# Substitutions in a minibinder against a DjlA N-terminal domain-containing protein

A methionine on a helix, with leucines and alanines nearby and charged residues around them, marks the binding site considered here. The target is a co-chaperone DjlA N-terminal domain-containing protein from Alteromonadaceae, possibly a single domain of it, and the binder is an 83-residue helical miniprotein. All structures and outcomes below come from computational prediction of the interface, not from measurement.

Target sequence: MAELHRLDTRQHQLHNEALIKLTVLLYQIDGKVTLTEQDYFDELLQEMSWHSGISKEAYVNDAIHQAREAIDSVAAPEFVRSLSDELNIDAARSLEVAMAITKVDGVRSEKEVELLALLANRVLARGLVA

Starting binder: MEKIIKFLFKKYLGKIKKLFKKYGVSKKDIEKILDFFIDAYDFIYLVIKKKGGENSEKIAKFYFKLFFLLILKKVKKIKKKKQ

That methionine, target M99, meets binder F36, F43 and F67. Binder D39 forms a salt bridge with target R108, and binder K74 with target E96. Each variant is compared with its parent, the best design up to that point. Substituted positions always belong to the binder.

## L to V at position 66

L66, on the binder's third helix, lies against target L95, A120 and L128. Predicted affinity after the substitution stands below that of the parent, which is retained. Valine keeps only L128, and binder F36 and F43 lose target M99 and A117, respectively. The shorter side chain probably underfills this nonpolar patch.

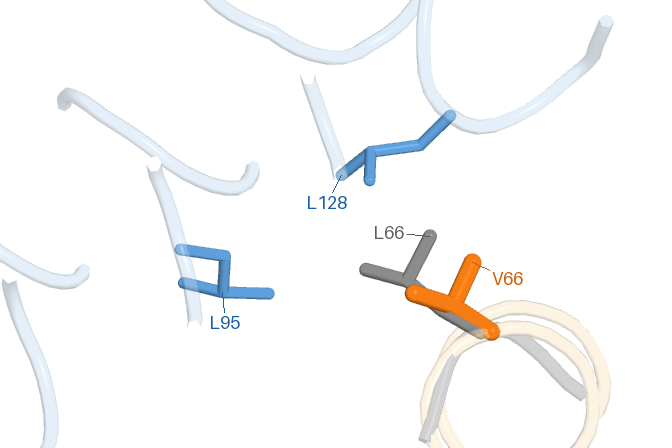
L to V at position 66 near target L95 and L128, with the old binder laid onto the new pose (old side chain gray, new orange, target residues blue). In every panel, a dashed line is a polar contact in that particular model; the text follows the consensus of the predictions, so the two can differ.

## K to E at position 77

K77, further along the third helix, only grazes target D90. The glutamate variant is predicted to bring neither gain nor loss and is set aside. E77 puts a negative charge near D90, while binder K73 gains a salt bridge to that aspartate, which may offset the repulsion.

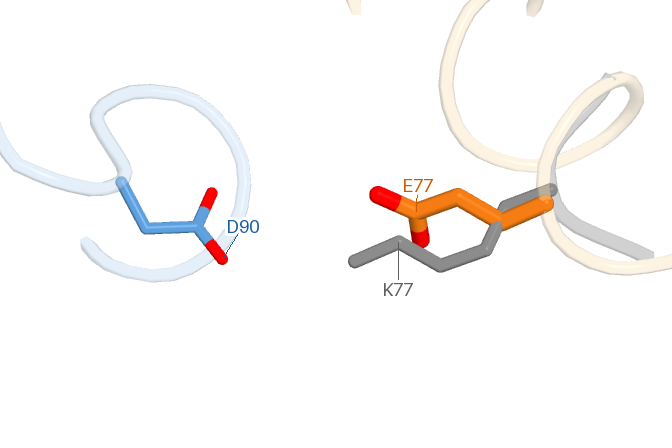
K to E at position 77, with target D90.

## K to Y at position 77

The same lysine, marginally in touch with target D90, becomes aromatic. In this model, tyrosine appears to leave binding no better or worse, and the parent stays. Y77 finds no lasting partner, suggesting that the position contributes little in this pose.

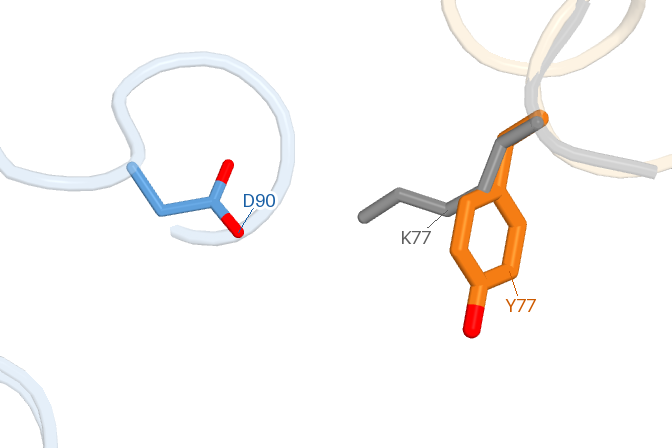
K to Y at position 77, with target D90.

## K to I at position 73

K73, on the third helix, brushes target A92, G127 and L128. Computed affinity with isoleucine is about level with the parent's, so lysine remains. I73 settles against A92 and binder K50 against target E110, with no evident net benefit.

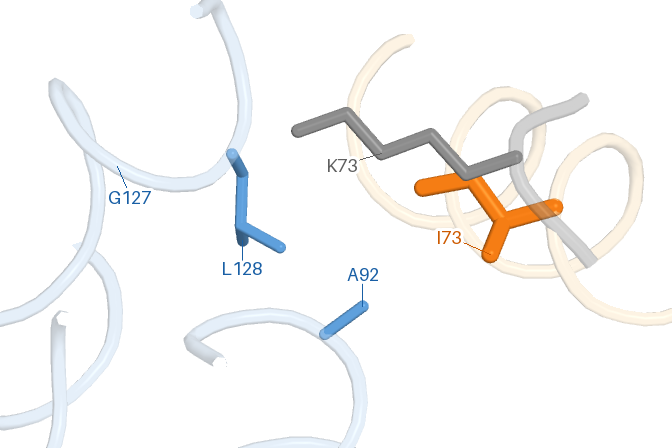
K to I at position 73, with target A92, G127 and L128.

## F to Y at position 36

F36, on the second helix, rests on target M99. The tyrosine variant shows no clear change in predicted binding and is not adopted. Y36 keeps M99 and reaches target E96, while binder F43 loses target A117. The shared aromatic ring probably does the useful work.

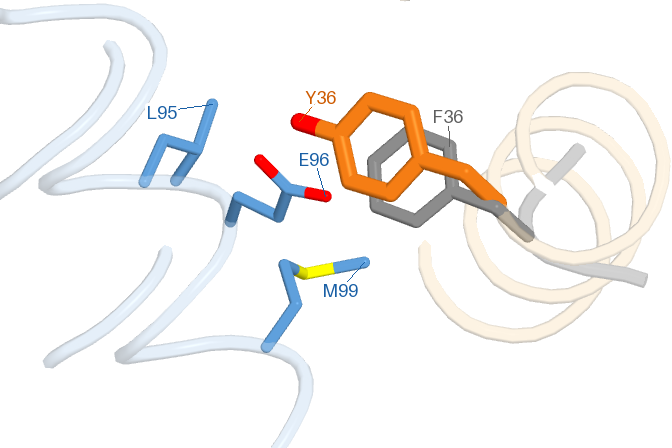
F to Y at position 36, with target L95, E96 and M99.

## K to L at position 50

K50, at the end of the second helix, makes only glancing contact with target E110 and E114. In this model, leucine appears to improve binding, and the variant becomes the parent. L50 lies against both glutamates and binder L46 gains target V113, although binder F43 loses target A117. Closer packing at this end of the helix may explain the gain.

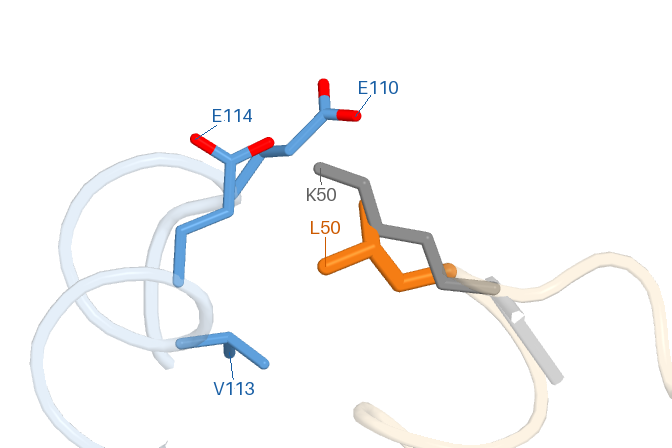
K to L at position 50, with target E110, V113 and E114.

## Y to N at position 63

Y63, on the third helix, contacts target A120 and hydrogen-bonds to target N121. Predicted affinity with asparagine stands far above the parent's, and N63 is carried forward alongside L50.

N63 keeps the hydrogen bond but gives up A120. Binder F43 and V47 now reach target A117 and binder F36 reaches target E96, while binder L66 loses target L95. A compact amide plausibly satisfies N121 while letting the second helix sit closer than the bulky ring allowed.

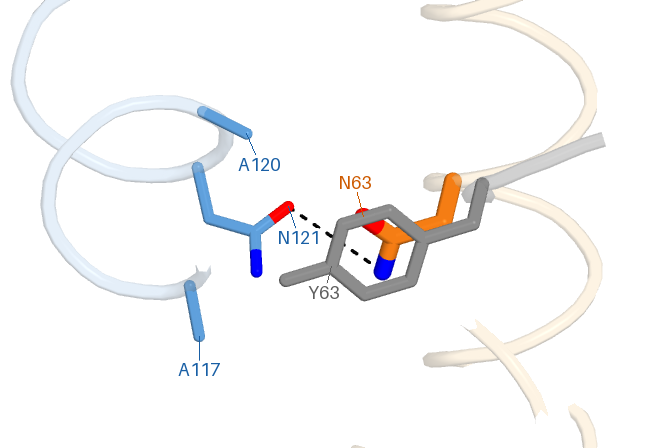
Y to N at position 63, with target A117, A120 and N121.

## E to K at position 31, K to I at position 73 and K to A at position 79

In the new parent, K73 lies against target A92 and L128, whereas E31 (second helix) and K79 (third helix) have no persistent target partners. This variant is dropped, as it is predicted to bind far worse. I73 keeps only A92, binder L70 also loses L128, and K31 and A79 stay unengaged. Weaker coverage of L128 may matter, but the loss cannot be assigned to one substitution.

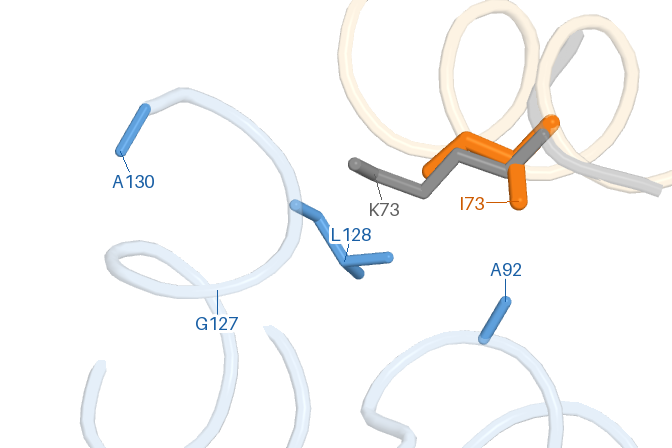
K to I at position 73, with target A92, G127, L128 and A130.

## A to M at position 40

A40, on the second helix, sits at the fringe of target M99. In this model, methionine appears to weaken binding, and alanine stays. M40 touches M99 just as lightly, so the contacts do not explain the decline. There may be little room for a long side chain.

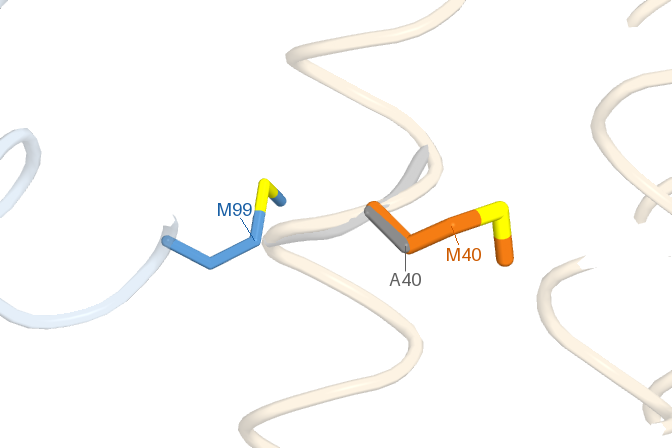
A to M at position 40, with target M99.

## L to I at position 70

L70, on the third helix, nestles against target A92, L95 and L128. Computed affinity with isoleucine falls far below the parent's, and the variant is discarded. I70 keeps these partners and adds target E96, but binder L66 loses target A125. Branching close to the backbone may disturb how the helix seats, despite the additional contact.

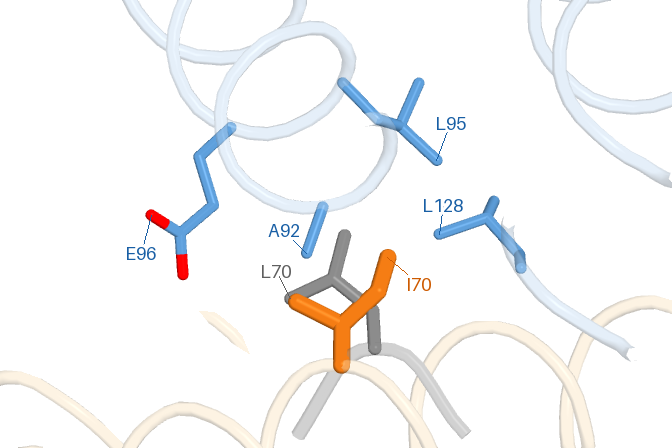
L to I at position 70, with target A92, L95, E96 and L128.

## L to V at position 66, with L50 and N63 present

In this parent, L66 contacts target A125 and L128. The valine variant is predicted to bind worse and is rejected. V66 merely skims target L95, A120 and L128, and binder L70 loses L128. A new hydrogen bond from binder K73 to the backbone of target G127 apparently cannot make up for looser packing.

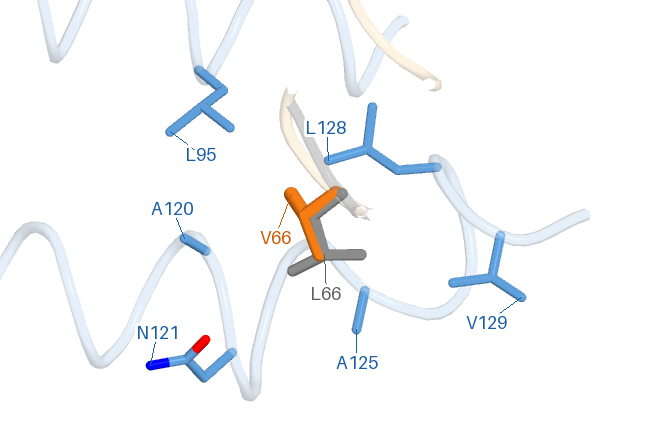
L to V at position 66, with target L95, A120, N121, A125, L128 and V129.

## K to H at position 73

K73 spans target A92 and L128. In this model, histidine appears to leave the binder worse off, so the parent is unchanged. H73 holds only A92 and binder L70 loses L128, although binder F62 gains target A125. Lysine's flexible chain seems to reach L128 in this pose where histidine and isoleucine do not.

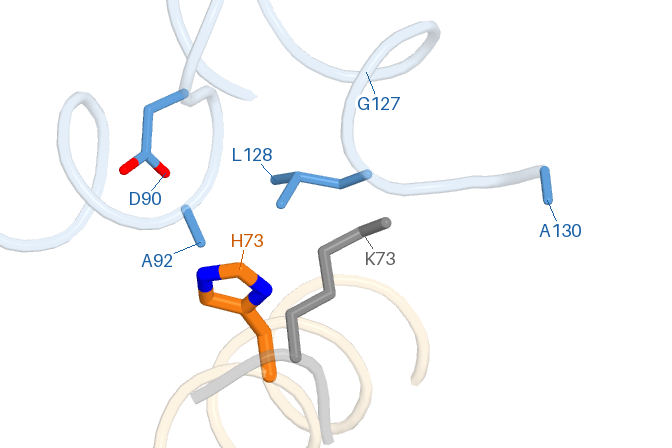
K to H at position 73, with target D90, A92, G127, L128 and A130.

## A to R at position 40, L to F at position 46 and L to W at position 50

Along the second helix, A40 grazes target M99, L46 meets target V113, and L50 meets target E110 and V113. Predicted affinity after these substitutions stands far below the parent's, and none is kept. The complex cannot be placed reliably, so new contacts are unknown. Crowding is plausible because every side chain grows, but no single one can be blamed.

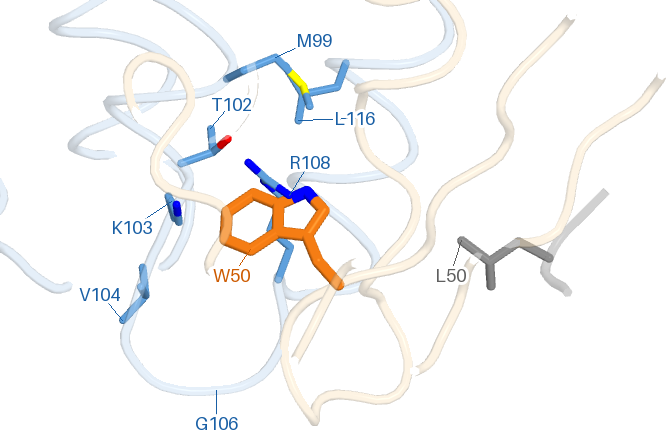
L to W at position 50, with the variant laid onto the parent's pose near target M99, T102, K103, V104, G106, R108 and L116.

## F to V at position 36, K to D at position 51 and L to P at position 69

F36 contacts target E96 and M99, K51 occupies a loop with no regular partner, and L69, on the third helix, covers target L128 and V129. The variant is predicted to bind far worse and is dropped. V36 and D51 make no sustained contact, P69 scarcely reaches L128, and binder L70 and K73 lose L128. Both the missing ring and proline's tendency to break helices could contribute.

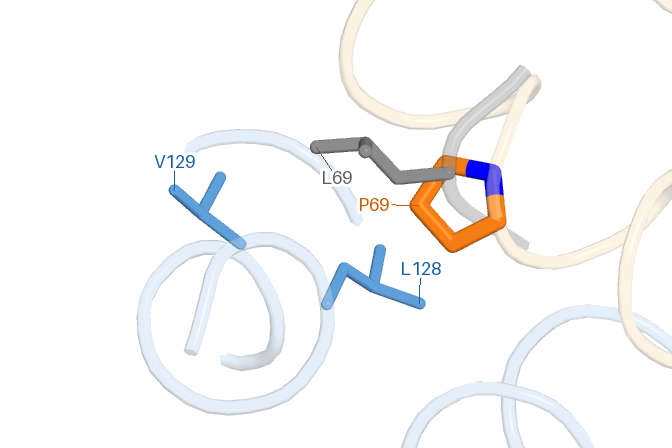
L to P at position 69, with target L128 and V129.

## K to I at position 17, I to F at position 33 and L to K at position 50

K17 (first helix) and I33 (second helix) do not engage the target, while L50 rests on target E110 and V113. In this model, the combination appears to leave binding about the same, and it is not adopted. I17 and F33 remain unengaged, K50 forms a salt bridge with target E114, and binder V47 loses target A117. Charge pairing may replace leucine's packing in this background, though the other substitutions blur the comparison.

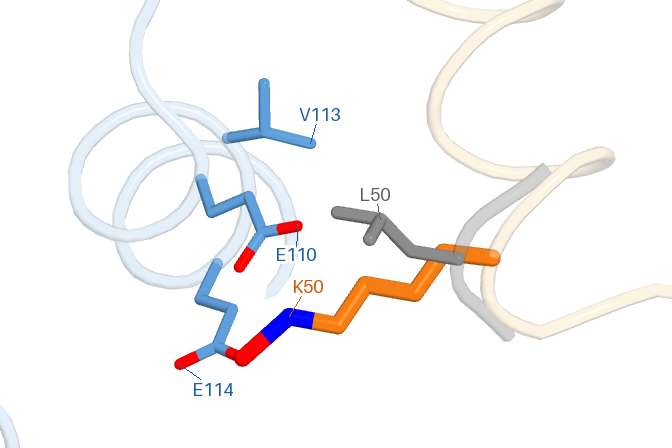
L to K at position 50, with target E110, V113 and E114.

## L to T at position 66

L66, bordered by target A125 and L128, is exchanged for a polar residue. Computed affinity with threonine stands below the parent's, and leucine stays. T66 contacts only target A120, and binder V47 loses target A117. Like valine, threonine is short and branched near the backbone, so it probably lacks the reach this patch needs.

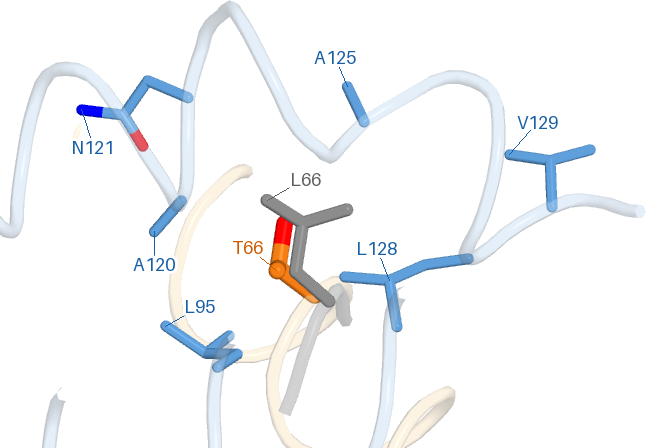
L to T at position 66, with target L95, A120, N121, A125, L128 and V129.

## L to R at position 69, L to E at position 70 and K to M at position 74

On the third helix, L69 covers target L128 and V129, L70 meets target A92, L95 and L128, and K74 pairs with target E96. The variant is discarded, with binding predicted to be far weaker.

R69 keeps L128 and hydrogen-bonds to the backbone of target L124 and R126. E70 lies against target A91, A92 and L95 and hydrogen-bonds to the A92 backbone. M74 touches A92 and E96, while binder K32 takes over the E96 salt bridge. Placing charges on a nonpolar surface may cost more than these bonds return, though the substitutions are not separated.

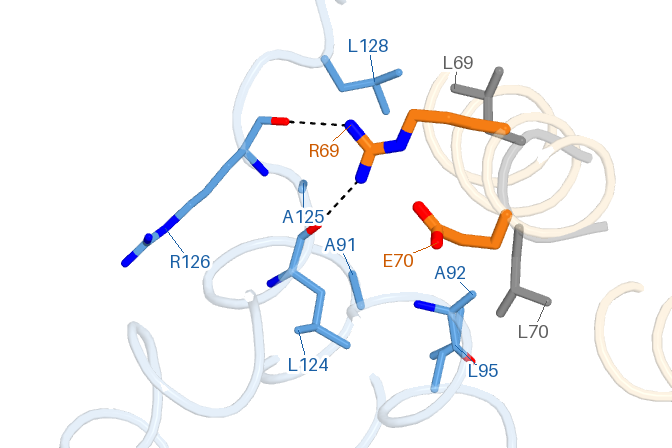
L to E at position 70 and L to R at position 69, with target A91, A92, L95, L124, A125, R126 and L128.

## L to Q at position 50, L to A at position 70 and K to M at position 74

L50 contacts target E110 and V113, L70 contacts target A92, L95 and L128, and K74 forms its salt bridge with target E96. In this model, the substitutions together appear to strengthen binding, and all are carried forward.

Q50 keeps leucine's partners, A70 touches only A92, and M74 lies along E96 without a salt bridge. Binder F36 gains target L95, while binder V47 loses target A117. A smaller residue at position 70 may admit F36 to L95, but the credit belongs to the set.

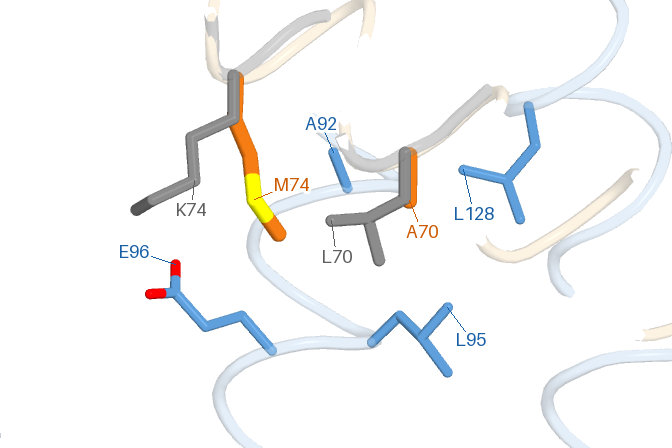
L to A at position 70 and K to M at position 74, with target A92, L95, E96 and L128.

## A to E at position 70

A70 rests against target A92. Predicted affinity with glutamate stands far below the parent's, and alanine is retained. E70 keeps A92 but brings its negative charge near target E96. Binder F36, L66 and L69 lose target L95, A125 and L128, respectively. Repulsion and added bulk probably unsettle the surrounding packing.

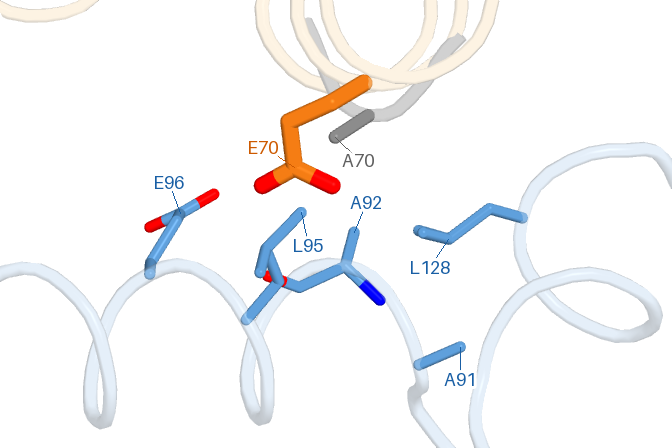
A to E at position 70, with target A91, A92, L95, E96 and L128.

## The resulting design

The best design carries Q50, N63, A70 and M74. Its interface is confidently modelled, and it is predicted to bind far better than the starting binder.

Final binder: MEKIIKFLFKKYLGKIKKLFKKYGVSKKDIEKILDFFIDAYDFIYLVIKQKGGENSEKIAKFNFKLFFLAILKMVKKIKKKKQ

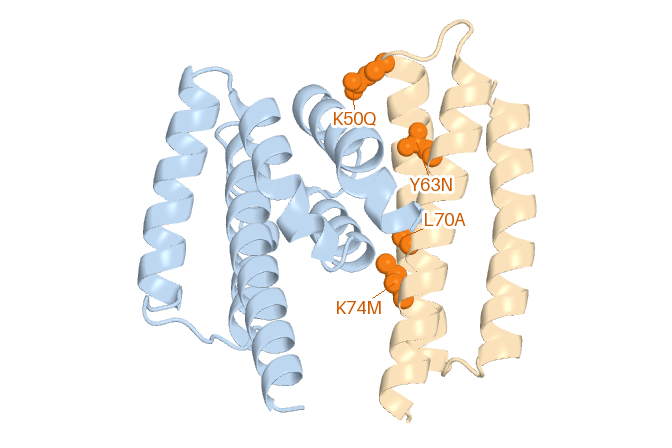
The whole final complex, with the target pale blue, the binder pale orange and side chains that differ from the start as orange spheres.

## What the target asks of a binder

The predictions favor an aromatic cluster around target M99, formed by binder F36, F43 and F67, with tyrosine tolerated at position 36. Binder L66 and L69 cover target L128, assisted by the long chain of K73, and L46 covers target V113. At the edges, binder D39 and K77 pair with target R108 and D90, although position 77 was indifferent to the earlier changes.

The clearest predicted gain comes from a small amide at position 63 that hydrogen-bonds to target N121. Position 50 accepts leucine or glutamine against target E110 and V113, and alanine at position 70 is favored in combination with Q50 and M74.

The predictions disfavor short branched residues at position 66, isoleucine or glutamate at position 70, histidine at position 73 and added bulk at position 40. Proline within the third helix and simultaneous enlargements along the second are also suspect, though tested only in combinations. Overall, they favor a close fit of the two helices over merely adding contacts.